Shaping a nanobody against a helical surface of an Armatimonas protein

The surface this nanobody covers is largely helical, with hydrophobic side chains lying among histidines, glutamines and acidic residues. It belongs to a putative nuclease with a TOPRIM domain from Armatimonas, and the sequence used may be just one domain of that protein. All structures and binding outcomes here come from computation, with no experiment behind them.

Target sequence: MNATQTRRFQDLHLRHVQGEVLSADDFAFYQTTLAELDAQELSEVRAHQGGVELRIQELEAELSRLQERGSQLREQLSQLRQAPQVHTA

Starting nanobody: QVQLVESGGGLVQSGDSLRLSCTASGRTFGIRIMGWYRQAPGKRRELVADIIGSSITVYADSVKGRFTISRDNTKDTVYLQMNSLKPEDTAVYYCNARLGLSPTGYWGKGTQVTVSS

This is the structural model for those sequences.
């Protein structure tokens, strides 16, 4: 972010936290810039922590997937246990 | 969650300096914005200074040139250097921290700064 963009962001941040309603163009720039800074900061934190936080997020996502799959399998098993059986000799 | 502990407040004379510090502890991953707000009796709480990331700083006009916000290399501690203090700076100063994508902020309990004339 160049010096002009930084000064604009600083001005908009101050006005926003003081309660000013920003124009649509100013608010879009403010939100986009904040999101870019947040993404850069998060990347730096992850690099600093040696990837631990990234690994935690990956494991939490996989746990969620496995929990959903487990629920689906339990429902399937329940349906099979309730189903009438046909014996053939 | 996140706990914020302020220190450095006190009673000083007009023209004196104080340095406030605020340390964040707990789940501090992703703290994006740290800063200081202040509230004088009977007035709304107002921004004093914010630091975004490690280097972008924003100041209220009333403190520009007198106050300096900074953040240490670990990003868990923020400082407010307050120079040339005036009676109008008398307030409870609150530390504030916001996580990256979260709209929810954390607040300290505040530290009293009193500037006598």
């Amino acid at each position: 972010m160049n010096a002009t963009q930084t000064r604009r962001f600083q001005d908009l941040h101050l006005r926003h936290v003081q309660g000013e309603v920003l124009s649509a163009d100013d608010f879009a720039f403010y939100q986009t810039t904040l999101a870019e800074l947040d993404a850069q900061e998060l990347s730096e934190v992850r690099a600093h922590q040696g990837g631990v936080e990234l690994r935690i997020q990956e494991l939490e996502a996989e746990l969620s997937r496995l929990q959903e799959r487990g629920s689906q399998l339990r429902e399937q098993l329940s349906q099979l246990r309730q189903a009438p059986q046909v014996h053939t000799a | 969650q996140v706990q914020l502990v302020e220190s450095g407040g006190g009673l000083v004379q007009s023209g004196d300096s104080l340095r406030l510090s605020c340390t964040a502890s707990g789940r501090t991953f992703g703290i994006r914005i740290m800063g200081w707000y202040r509230q004088a009796p009977g007035k709304r709480r107002e921004l004093v200074a914010d630091i975004i990331g490690s280097s972008i700083t924003v100041y209220a006009d009333s403190v520009k040139g007198r106050f300096t916000i900074s953040r240490d290399n670990t990003k868990d501690t923020v400082y407010l250097q307050m120079n040339s203090l005036k009676p109008e700076d008398t307030a409870v100063y609150y530390c504030n921290a916001r996580l990256g994508l979260s709209p929810t902020g954390y607040w300290g309990k505040g530290t009293q700064v009193t500037v006598s004339s």

Residues are numbered sequentially along each chain, not by an antibody scheme. Initially, the binder's CDR2 lies against target F9, Q10, H13, L14 and L37, and framework L47 meets target V17. In CDR1, R32 pairs with target D38, while F29 rests on target L42, V45, Q49 and E53. Each step alters the template, the best design so far.

The first step combines I33F, Y59R and L101K, and computed binding goes down sharply. Binder I33 in CDR1 had grazed target H13 and L34, Y59 in CDR2 had grazed L14, and L101 in CDR3 had no stable partner. The variant has no reliable placement, so contacts cannot reveal whether the added bulk or charge is responsible.

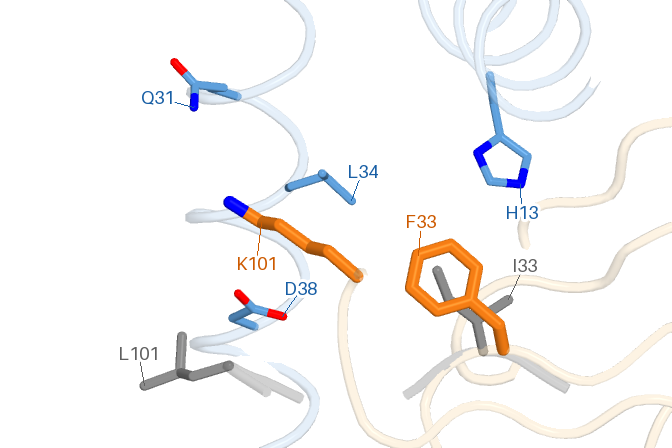
I33F and L101K near target H13, Q31, L34 and D38, with old side chains gray, new ones orange and target residues blue. The close-ups each come from a single predicted structure, whose polar contacts are dashed; the text goes by what most predictions agree on, which may be fewer bonds.

Pairing I33F with L101G is predicted to be harmless. The larger F33 packs against target H13 and L34, and the backbone of G101 and binder S102 form hydrogen bonds with target E68, without net benefit. Since phenylalanine fits here, the earlier loss more likely involves Y59R or L101K.

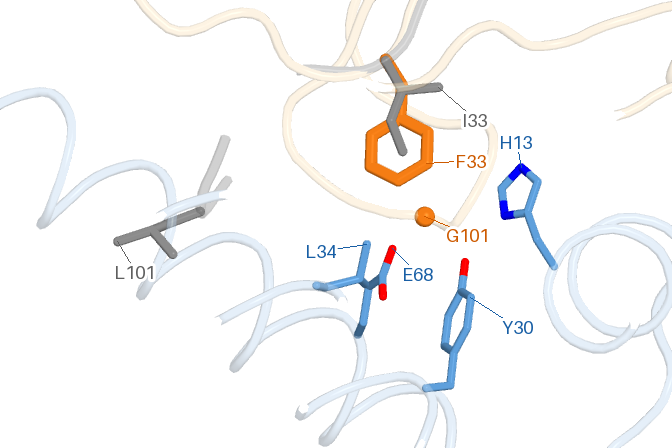
L101G and I33F with target H13, Y30, L34 and E68, the old binder overlaid on the new pose.

With D50I, G100L and L101R, computed binding falls steeply, and no dependable pose emerges. Isoleucine cannot make the hydrogen bond that D50 in CDR2 formed with target H13. That is one possible cause, but CDR3 also gains bulk and charge, including at G100, which had skimmed target D38.

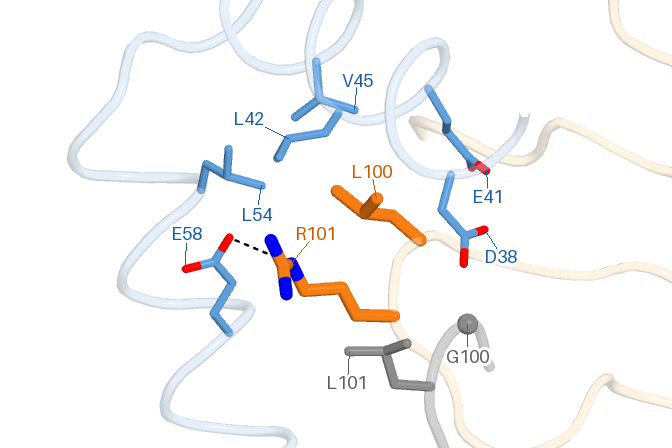
L101R and G100L with target D38, E41, L42 and V45.

F29R, G53D and V58I together are predicted to be very harmful. The model cannot place this variant with confidence. Binder F29 loses its ring, V58 grows where it packed on target Q10, H13 and L14, and position 53 in CDR2 brings a negative charge beside target E41. Repulsion there is plausible, though not isolated.

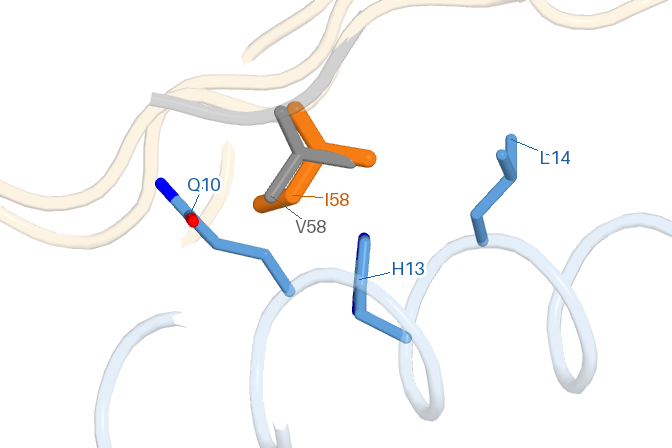
V58I beside target Q10, H13 and L14.

F29I, S54T and L101M leave computed binding about level. The smaller I29 retains only target V45 and Q49, and T54 in CDR2 gives up the serine's faint contact with E41. Meanwhile, binder M101 reaches target L34 and binder R27 pairs with target E53, perhaps offsetting those losses. The original template stays.

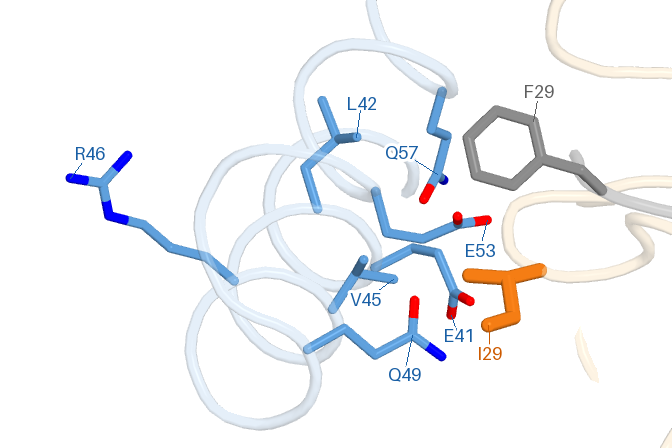
F29I among target L42, V45, Q49 and E53.

Computed binding goes up with L99D and P103E, both in CDR3. Neither original residue held a lasting contact, and D99 still has none, but E103 forms a hydrogen bond with target H16. A carboxylate is a good acceptor for histidine, which may explain the gain, although D99 could act through loop shape. Both substitutions enter the template.

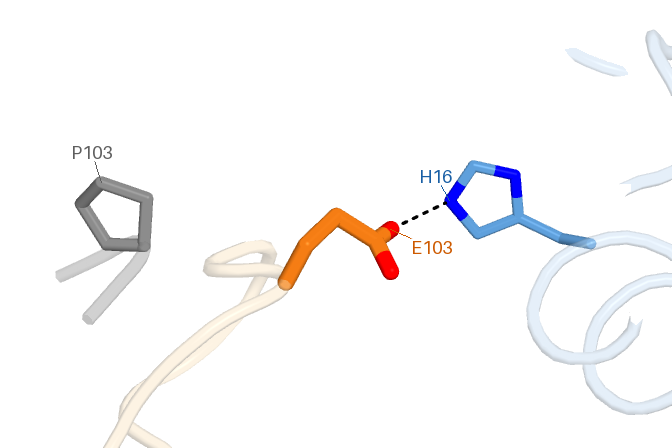
P103E and target H16, with the old binder superimposed on the new pose.

The combination D50N, Y59V and E103N is predicted to be harmful. Binder N50 still bonds to target H13, and V59 brushes L14 as the tyrosine did, but N103 loses the bond to H16. A new salt bridge from binder K75 to target E44 does not compensate. The lost bond, or the removal of two acids facing histidines, may account for the decline.

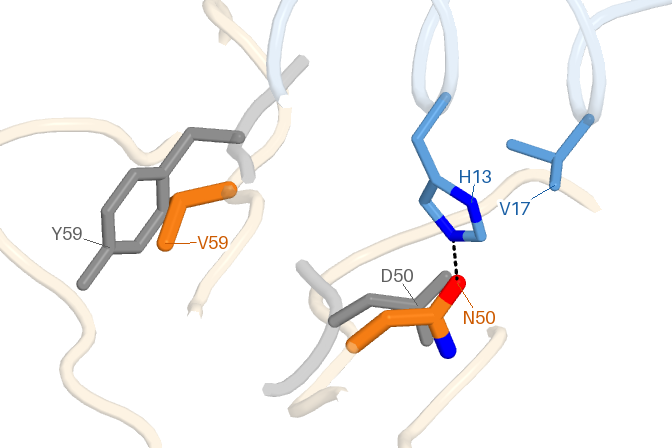
D50N and Y59V with target H13 and V17.

After I52T, E103G and G105E, computed binding drops far, leaving no trustworthy pose. Threonine offers less hydrophobic surface to target F9 and H13 than I52 did in CDR2, and glycine removes the side chain bonded to H16. Binder G105 had no steady partner, but a glutamate there could disturb CDR3.

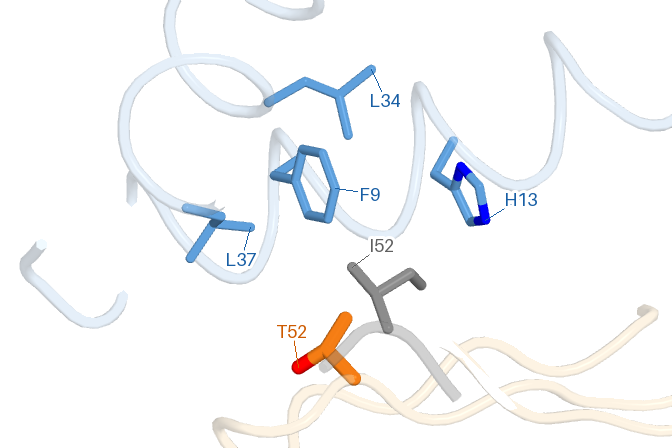
I52T amid target F9, H13, L34 and L37.

I31F, R32K and L101P are predicted to be helpful. Position 31 in CDR1 remains without a stable contact, and K32 keeps the salt bridge to target D38 while releasing E41. Where the template's L101 met only target L34, proline packs on H16, Y30 and L34, and binder S102 gains a hydrogen bond to H16. A better-seated CDR3 is the likeliest explanation, and all three substitutions are carried forward.

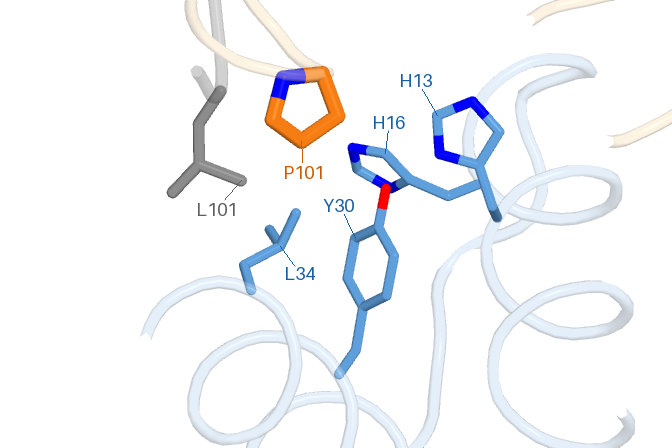
L101P with target H13, H16, Y30 and L34, the old binder laid over the new pose.

Introducing I33A, D50P and V58N sends computed binding far down, with no credible placement. All three original residues met target H13, I33 only lightly. Alanine is smaller, proline removes the hydrogen-bonding acid and may distort the backbone, and asparagine puts a polar group where valine covered target L14.

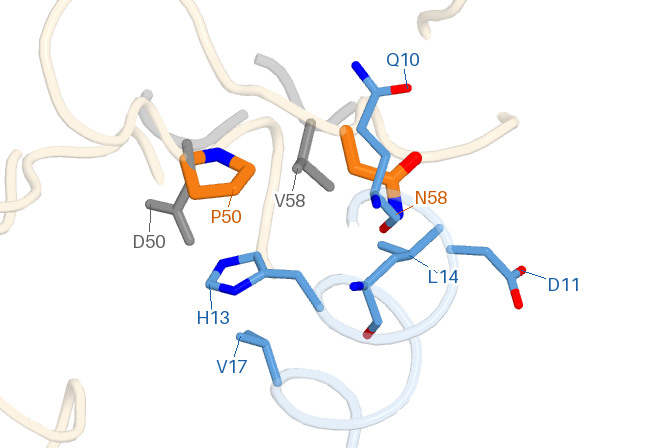
V58N and D50P near target Q10, H13 and L14, with the variant placed on the earlier design's pose.

S54N with P101F is predicted to be strongly harmful. Binder N54 loses the slight touch on target E41. F101 packs on target Y30, Q31 and L34 but leaves H16, and the bond from binder S102 to H16 disappears. The rigid aromatic ring may be pushing CDR3 away from that histidine.

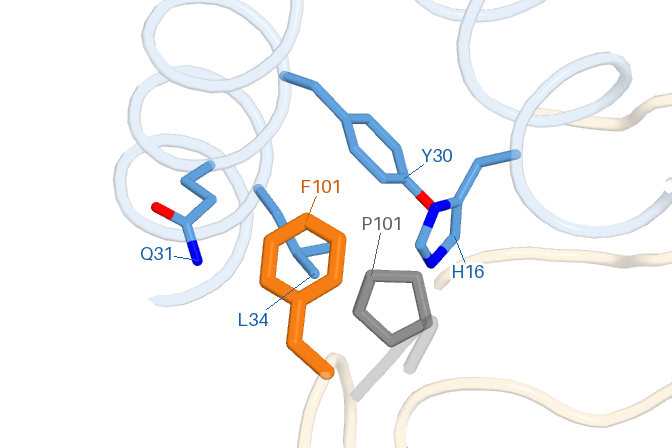
P101F with target H16, Y30, Q31 and L34, the old binder aligned to the new pose.

Computed binding goes down heavily with D50G, G53P and S102R. No convincing pose remains, so the cause is uncertain. The substitutions remove the side chains bonded to target H13 and H16, and constrain CDR2 with a proline near target E41.

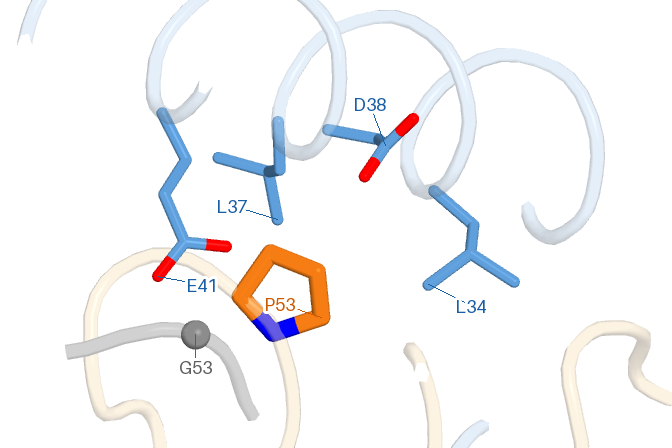
G53P near target L34, L37, D38 and E41.

For I33D and I56V, the predicted harm is large. V56 in CDR2 preserves the packing on target F9 and L37, whereas D33 loses the light contact with H13, and binder P101 and S102 both leave H16. Suspicion therefore falls on the aspartate, a charge at a position that had been hydrophobic.

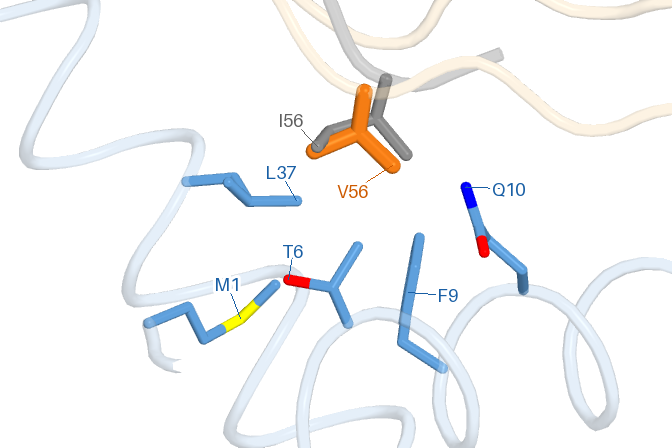
I56V beside target F9, Q10 and L37.

G53R, P101L and S102T raise computed binding. Glycine had hardly reached target E41, but R53 forms salt bridges with both D38 and E41, a natural match for this acidic patch. The restored L101 packs on target H13, H16 and Y30, and T102 trades the hydrogen bond to H16 for packing on F27. Binder I33 and D50 now pack on H13 and I56 on Q10, although framework Y37 leaves target V17. The gain cannot be divided among the three substitutions, and all join the template.

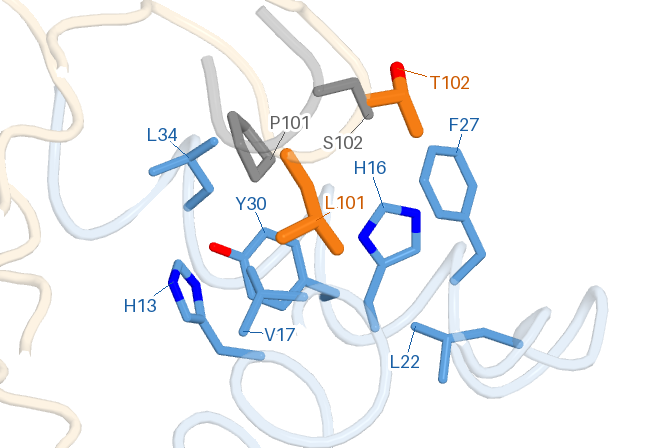
P101L and S102T with target H13, H16, F27 and Y30.

I56V, T57V and Y59T, all in CDR2, are predicted to be harmless. V56 still covers target F9, Q10 and L37, and position 57 keeps its hydrogen bond to Q10, which uses the backbone and needs no hydroxyl. T59 gives up only a marginal contact with L14. With no clear gain, the template is unchanged.

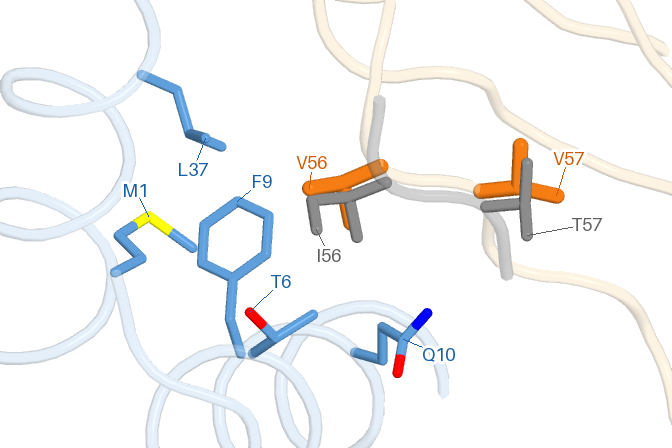
I56V and T57V near target F9, Q10 and L37.

With K32Y, R53N and T102L, computed binding goes down markedly. The pose shifts, and although Y32 packs on target L34, D38 and E41 and N53 bonds to the backbone of L37, neither can form a salt bridge. Binder L102 loses target F27, and binder S54 loses a backbone hydrogen bond to E41. Removing both positive charges from the acidic patch probably contributes most.

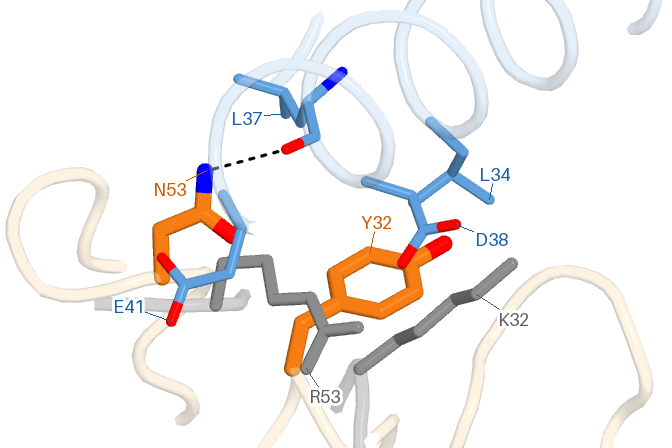
K32Y and R53N facing target L34, L37, D38 and E41.

The best design is the template formed by G53R, P101L and S102T. It differs from the start by I31F, R32K, G53R, L99D, S102T and P103E. Its predicted binding is far better, and its interface is modelled with confidence.

Final nanobody: QVQLVESGGGLVQSGDSLRLSCTASGRTFGFKIMGWYRQAPGKRRELVADIIRSSITVYADSVKGRFTISRDNTKDTVYLQMNSLKPEDTAVYYCNARDGLTETGYWGKGTQVTVSS

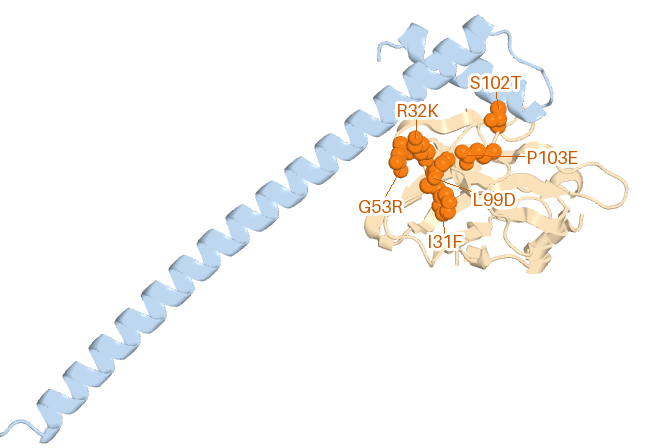
The whole final complex, with the target pale blue, the binder pale orange and side chains that differ from the start as orange spheres.

The predictions favor a binder that meets target D38 and E41 with positive side chains, K32 and R53, supported by hydrogen bonds from S54. Around target H13 they favor the acid D50 amid hydrophobic residues at 33, 52 and 58, with L47 on target V17 and isoleucine or valine at 56 against F9 and L37. In CDR3, leucine or proline at 101 suits target H16 and Y30, and T102 reaches F27. E103 accompanies an early gain, though its bond to H16 is not among the final contacts, and neither is the packing of F29.

Because substitutions came in groups, the cautions are inferences. The predictions argue against neutralizing 32 and 53 together, replacing D50, putting a charge at 33, making 52 or 58 polar, and placing a positive or aromatic side chain at 101.